The target was a contact-dependent growth inhibition system immunity protein from Brenneria.

Target sequence: MFSRLIPLWAKSNKQKYSSVKTLIGVFFGPDYDIFGQDINEIMINYTSTVNDASRAILRDQLNALLDIQDDAELDSIMSELAENQFRPEPWGETWRSYLSKIKNYLV

Starting minibinder sequence: MKKKKDAVWVKITLKKEDVNEETLIKALKEAYAKQGYKLKKSVYEKLAKKLLPLISQGVAHQEGDIVTVTIKVRLN

The predicted pose of the binder on its target:
């Protein structure tokens, strides 16, 4: 059956935030420097490569993550999604500031 | 000195059914060559490995069975 028919309460974090996982794994993971040296350059590549519908889905998932008020809960979810391939601190960001910056590139 | 060569835009177009790592590498090499650039083989391989999941997941731009990818690639 289609996965989009599964209620959100039944989805894992990787299913619930799959577009965020893809963003981090592809664009901010190993060899990210092929796309750019900062968030701006990397997101220019993301927005030029990714279709409108997928960008809208990412924006919705970012809003859901940013609605999580507990920073420890957010850190736990983001650590799971990033799979140790990316941390925001070396970039001068927190998870919250990183997600907020990414959201600004999405219409 | 040629500072404008820090990064260059490339655009590739393929049928989705034809997409794999090898066809992506070929398309990237051809797109770069049209602009007068020849990069290390590892750069094309890294790009193809990053683009393949985007295309297979339906994340890239697609009209019908035609996929289009537009990216700015660093030359250094």
């Amino acid at each position: 059956m289609f996965s989009r028919l599964i209620p959100l309460w039944a989805k894992s974090n990787k299913q619930k935030y799959s577009s965020v996982k893809t963003l981090i794994g592809v664009f901010f993971g190993p060899d990210y420097d092929i796309f750019g040296q900062d968030i701006n350059e990397i997101m220019i590549n993301y927005t030029s490569t990714v279709n409108d519908a997928s960008r809208a889905i990412l924006r919705d998932q970012l809003n859901a993550l940013l609605d999580i008020q507990d920073d420890a809960e957010l850190d736990s979810i983001m650590s799971e999604l990033a799979e140790n391939q990316f941390r925001p601190e070396p970039w001068g960001e927190t998870w919250r500031s990183y997600l907020s910056k990414i959201k600004n590139y999405l219409v | 000195m040629k500072k404008k060569k820090d990064a260059v835009w490339v655009k590739i177009t393929l049928k989705k059914e034809d997409v794999n790592e090898e066809t992506l590498i070929k398309a990237l090499k051809e797109a770069y060559a049209k602009q007068g650039y020849k990069l290390k083989k590892s750069v094309y391989e890294k790009l193809a490995k990053k683009l393949l999941p985007l295309i297979s997941q339906g994340v890239a731009h697609q009209e019908g069975d035609i996929v289009t990818v537009t990216i700015k690639v660093r030359l250094n």

All structures and changes in binding described here were computed predictions, not measurements.

The first variant of the binder was Pro53Tyr/His61Ser/Ile71Ser. His61, in a loop, had hydrogen-bonded to target Ser48 and Thr49 and lain against Val50 and Asn51, while the other two positions only grazed the target. The predicted effect was strongly detrimental. Tyr53 reached target Val26, but Ser61 kept almost none of the histidine's contacts, and binder Leu47 and Lys50 lost some of theirs. A serine in place of a hydrophobic strand residue may also have weakened the fold.

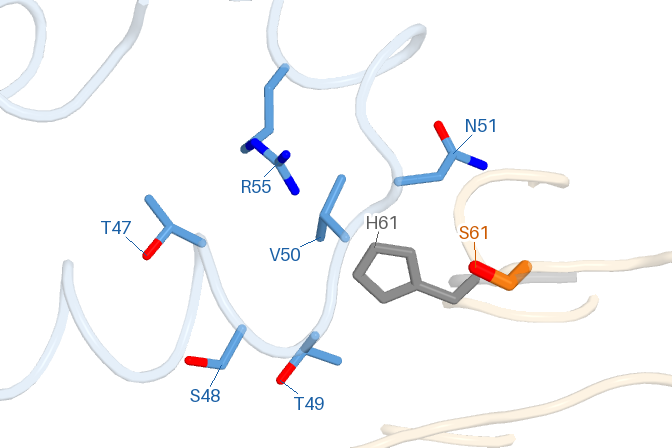
His61Ser beside target Ser48 to Asn51, with the old side chain gray, the new one orange and target residues blue. Here and below, any dashes link polar atoms that lie close in one sampled model; a bond that most other predictions lack is treated as absent in the text.

In Lys4Glu/Lys50His/Gln57Pro, Lys4 had no steady contact to lose. Lys50, on helix 2, had hydrogen-bonded to the backbone of target Val26 and Pro30 and touched Asp31, Ile34 and Phe35, and Gln57 had bonded to target Thr22. Predicted affinity fell sharply relative to the parent, still the starting design. His50 made only a hydrogen bond to target Asp31, and Pro57 made no lasting contact. Histidine probably lacked the reach of lysine, and proline could not donate a hydrogen bond.

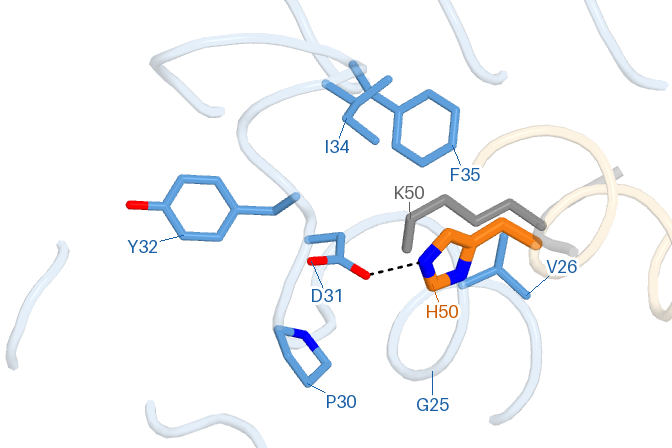
Lys50His with target Val26, Pro30, Asp31, Ile34 and Phe35.

Next came Ala60Val/His61Asn/Arg74Lys. Ala60 had bonded through its backbone to target Asn51, next to the His61 contacts, and Arg74 had paired backbones with target Ile34 and rested against Gly36 and Gln37. Modeling suggested that the binder retained its affinity, and the parent stayed. Val60 and Lys74 preserved the backbone bonds, whereas Asn61 touched only target Asn51. The histidine's wider contacts therefore looked dispensable.

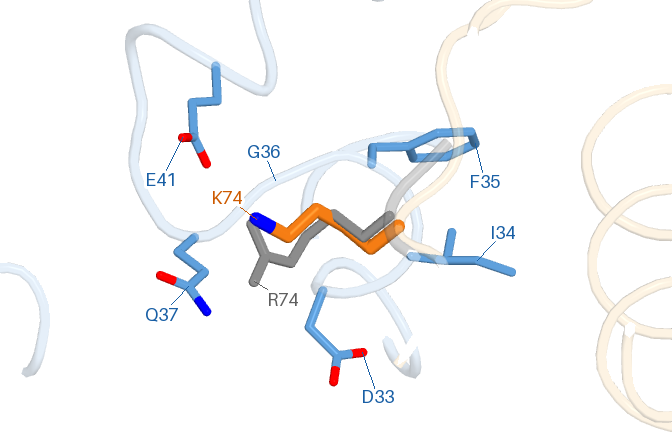
Arg74Lys with target Ile34, Gly36 and Gln37.

The binder was then altered by Leu47Phe/Val59Ala/Ala60Gln/Val73Met. Leu47 had contacted target Ile34, which Val73 only brushed; Val59 had leaned on target Val50 and, like Ala60, bonded to Asn51. The predicted grip was greatly loosened. The loop kept its bonds and Phe47 added target Phe35, but binder Lys50 lost target Pro30 and Asp31. Crowding by the ring was possible, although the contacts offered no clear explanation.

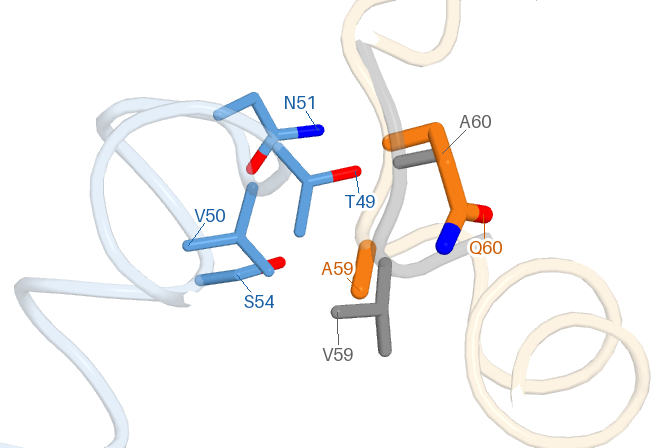
Val59Ala and Ala60Gln with target Thr49, Val50, Asn51 and Ser54.

Leu54His/Val59Leu/Ala60Met/Arg74Phe changed the two loop residues bonded to target Asn51, the arginine beside target Gly36, and Leu54, which had sat against target Val26 and Phe27. It was predicted to be highly unfavorable for binding. His54 touched target Thr22 and Val26 but not Phe27, and binder Gln57 lost its hydrogen bond. Phe74 spread over target Ile34, Phe35, Gly36 and Glu41, yet such gains apparently could not offset a polar ring on a hydrophobic patch.

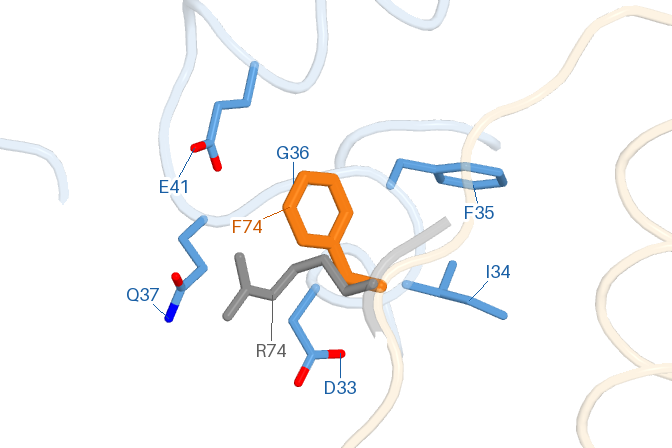
Arg74Phe with target Ile34 to Gln37 and Glu41.

Leu54Gly/Gln57Asn/Ala60Leu again replaced the leucine covering target Val26 and Phe27, along with the partners of target Thr22 and Asn51. The computed verdict was severely detrimental. Neither Gly54 nor Asn57 held a steady contact, though Leu60 reached target Thr49. Glycine likely left the hydrophobic patch uncovered and destabilized the helix, while asparagine seemed too short for the glutamine's bond.

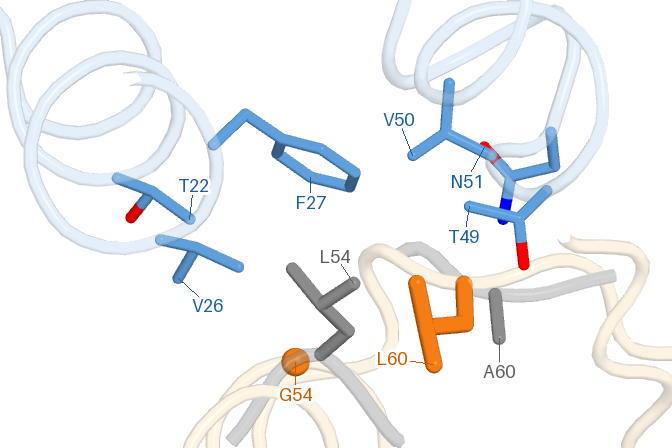
Ala60Leu and Leu54Gly with target Val26, Phe27, Thr49 and Asn51.

Val59Met/Ala60Val/His61Asp/Ile71Val rebuilt the loop that ran along target Ser48 to Asn51 and shortened Ile71, which had skimmed target Asn45, Ser48 and Thr49. Predicted affinity increased, and this variant became the parent. Met59 kept the backbone bonds to target Asn51 while touching Thr22, Val50 and Ser54. Val71 met target Phe35, and Asp61 was almost free of the interface. The flexible methionine plausibly filled the space between two target segments, though no mutation was isolated.

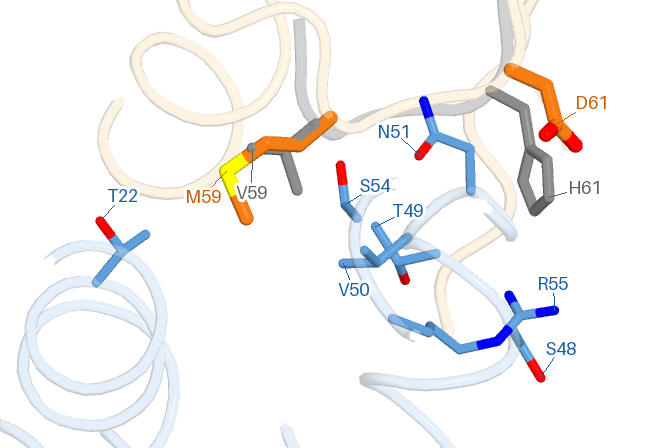
Val59Met and His61Asp with target Thr22 and Ser48 to Asn51, plus Ser54.

On this parent, Lys46Ser/Leu51Ile/Val60Ala/Arg74Ala replaced the lysine salt-bridged to target Asp31, a leucine just touching Thr49, the valine bonded to Asn51 and the arginine beside Gly36 and Gln37. Modeling suggested that the binder lost much of its affinity. It could not be placed reliably, so no new contacts could be read. Removing two positive charges from a binder facing an acidic stretch was a plausible cause.

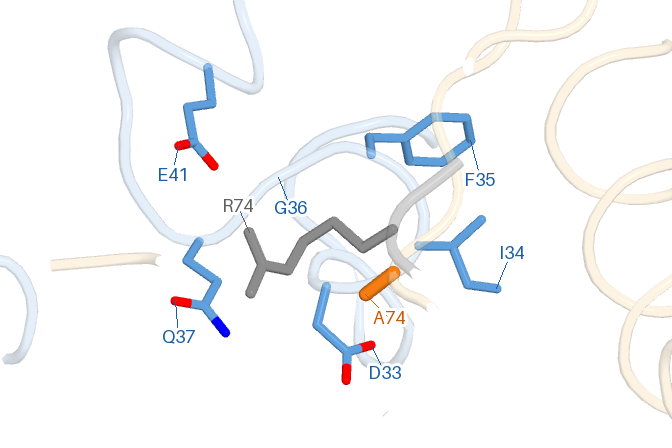
Arg74Ala with target Asp33 to Gln37 and Glu41.

The mutations Leu54Phe/Met59Leu/Lys72Ala/Arg74Met affected the contact with target Val26 and Phe27, the methionine spanning Thr22 and Val50, a backbone bond to Asn45 and the arginine at Gly36 and Gln37. The modeled grip slackened considerably. Phe54 extended to target Thr22, Tyr46 and Val50, while Leu59 let go of Thr22 and Val50. Ala72 and Met74 kept their backbone bonds. The ring may have intruded on the space that methionine had filled, and two positive charges were again gone.

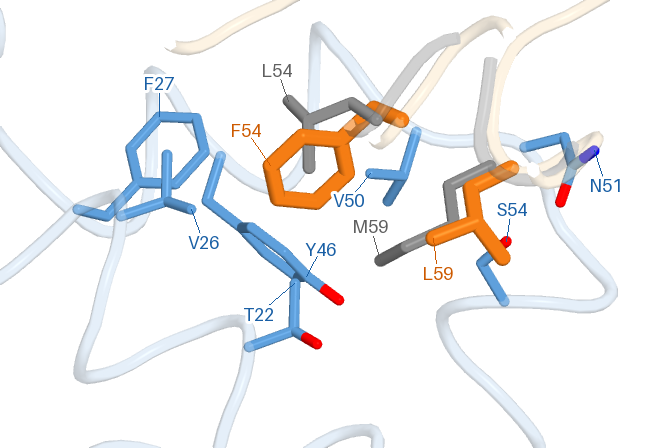
Met59Leu and Leu54Phe with target Thr22, Val26, Phe27, Tyr46, Val50 and Ser54.

Gln57His/Val60Ile/Arg74Gly changed three residues that had hydrogen-bonded to target Thr22, Asn51 and Ile34, respectively. The combination was predicted to be unfavorable. Ile60 kept its bond and added target Thr49, but His57 disengaged and Gly74 only grazed target Ile34. Glycine probably made the strand end too mobile to hold its backbone pairing.

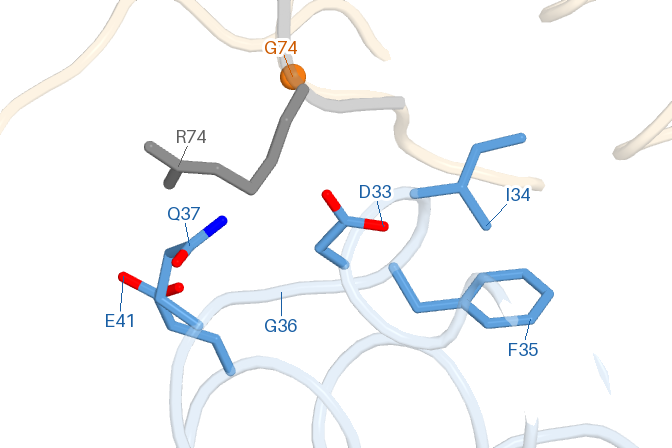
Arg74Gly with target Ile34, Gly36 and Gln37.

Lys50Arg/Leu54Ile/Val69Lys/Lys72Ile altered two helix residues that had together covered target Val26, Phe27, Ile34 and Phe35. On the strand, Val69 had brushed target Thr49 and Lys72 had bonded to Asn45. The prediction was markedly detrimental, with no trustworthy arrangement of the complex. Even conservative changes at 50 and 54 may have fitted poorly, or the charge at 69 may have disturbed the fold.

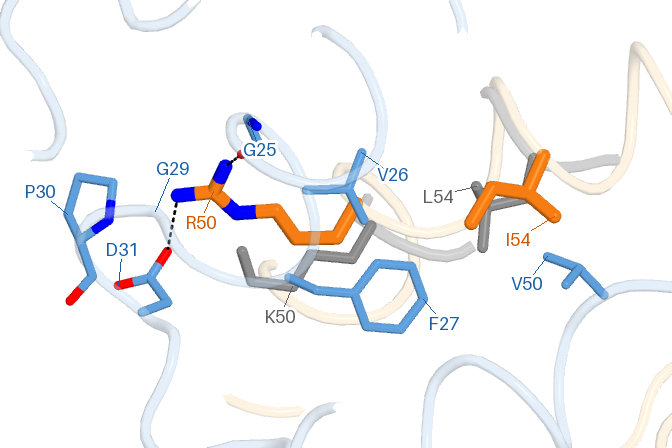
Lys50Arg and Leu54Ile with target Val26, Phe27, Pro30 and Asp31.

In Leu47Phe/Val60Leu/Val69Leu/Arg74Ile, Leu47 had lain against target Ile34 and Phe35, Val60 and Arg74 had bonded to Asn51 and Ile34, and Val69 had been marginal. Predicted affinity dropped far below the parent's. Phe47 kept the leucine's partners and Leu60 reached target Thr49, but Ile74 lost the backbone pairing. Binder Val43, Lys50 and Val71 each shed a contact, suggesting poorer seating around target Ile34 and Phe35.

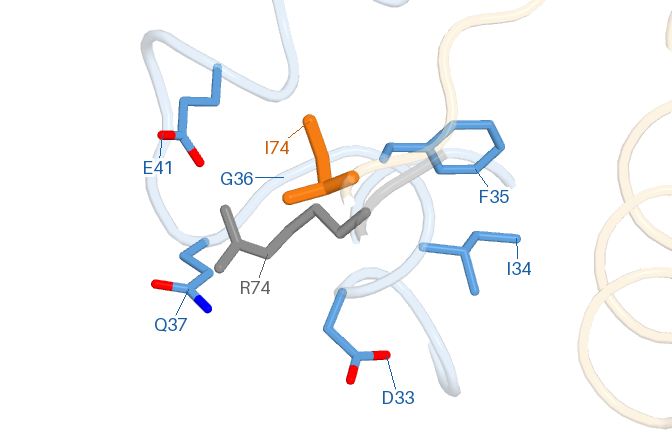
Arg74Ile with target Ile34 to Gln37.

Val8Ala/Pro53Ile/Arg74Lys combined a position without steady contacts, the proline at the edge of target Val26 and the arginine paired with target Ile34. Modeling suggested that affinity was essentially retained, and the parent was kept. Ile53 settled against target Val26, and Lys74 held the pairing and formed a salt bridge with target Glu41. These gains may have been balanced by binder Val43 and Leu47 leaving target Ile34.

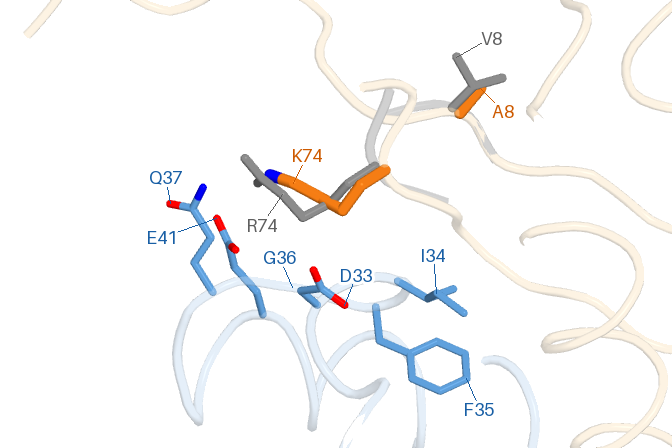
Arg74Lys and Val8Ala, with target Ile34, Gly36, Gln37 and Glu41.

The binder was also altered by Leu51Val/Val60Glu/Val73Ile. Leu51 and Val73 had only skimmed target Thr49 and Ile34, and Val60 had bonded through its backbone to Asn51. The predicted grip weakened drastically, and the binder's position became uncertain. Those modest contacts did not explain the loss. Both variants with a β-branched residue at 51 had now failed to dock convincingly, hinting that Leu51 supported the helix.

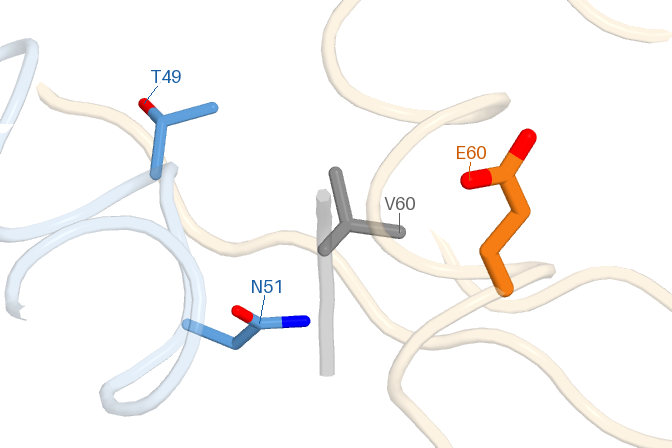
Val60Glu, laid onto the parent's pose, with target Thr49 and Asn51.

Leu47Val/Pro53Ile/Val69Ile changed the leucine against target Ile34 and Phe35 and two residues in light contact with target Val26 and Thr49. It was predicted to be favorable for binding and became the new parent. Val47 largely withdrew, Ile53 engaged target Val26, and Ile69 stayed peripheral. Binder Arg74 gained a bond to the backbone of target Asp33 and Lys46 reached Ile34, although Lys50 lost Pro30 and Asp31. Since Pro53Ile had already appeared in a neutral variant, the smaller residue at 47 may have helped by letting its neighbors settle.

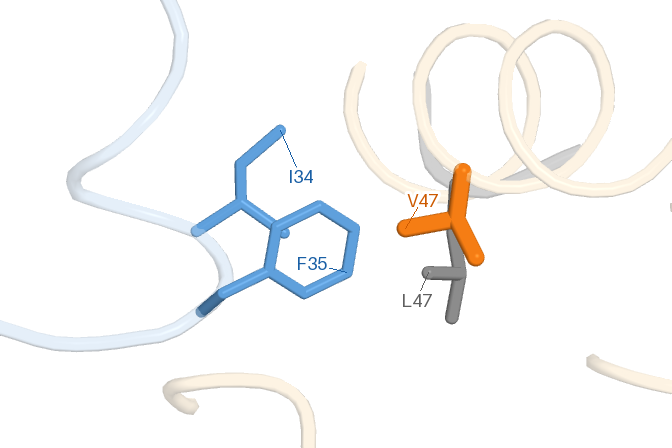
Leu47Val with target Ile34 and Phe35.

Ile25Val/Lys41Glu/Arg74Lys changed two residues without steady target contacts and the arginine that now spanned target Asp33 to Gln37. The computed effect was inconsequential, and the mutations were not carried forward. Lys74 kept only its interactions with target Ile34, including the backbone pairing, which suggested that the arginine's additional contacts counted for little.

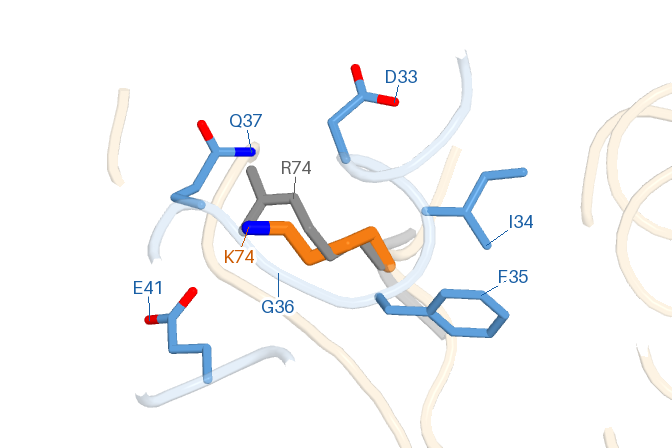
Arg74Lys with target Asp33 to Gln37.

The best design overall, predicted to bind better than the start and with a confidently modeled interface, carried Leu47Val/Pro53Ile/Val59Met/Ala60Val/His61Asp/Val69Ile/Ile71Val.

Final sequence: MKKKKDAVWVKITLKKEDVNEETLIKALKEAYAKQGYKLKKSVYEKVAKKLLILISQGMVDQEGDIVTITVKVRLN

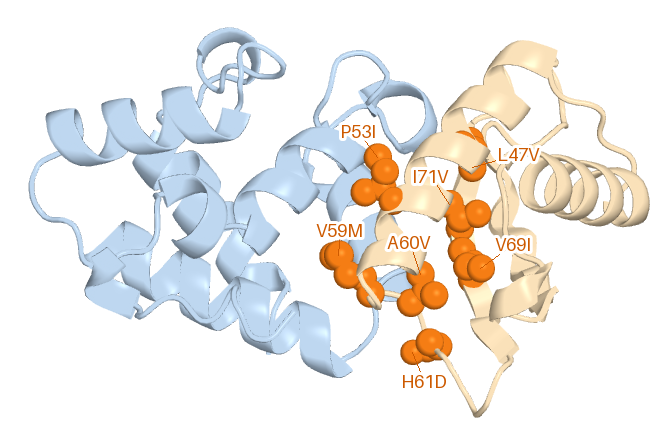
The final complex, with the target pale blue, the binder pale orange and side chains that differ from the start as orange spheres.

Although mutations always came in groups, the predictions favored a consistent arrangement. On binder helix 2, they favored Leu54 and an aliphatic residue at 53 over target Val26, with the leucine also reaching Phe27. Long polar side chains flanked them: Lys46 for the salt bridge to target Asp31, Lys50 for the backbone of Val26, and Gln57 for Thr22. Binder loop residues 58 to 60 held target Asn51 through their backbone, with methionine at 59 bridging target Thr22, Val50 and Ser54, while position 61 needed little contact. Along the strand, binder residues 70, 72 and 74 made backbone bonds to target Thr49, Asn45 and Ile34, with Val71 against target Phe35 and Trp9, from the other strand, against Ile44, Asn45 and Ser48. Position 74 did best with a long, positive side chain, either arginine or lysine.

The predictions argued against phenylalanine at 47, uncharged residues at 74, and replacing Lys50, Leu51, Leu54 or Gln57, since every such variant fared worse. They also gave no support to simply adding bulk: larger hydrophobic residues often touched more of the target in variants whose predicted binding was weaker.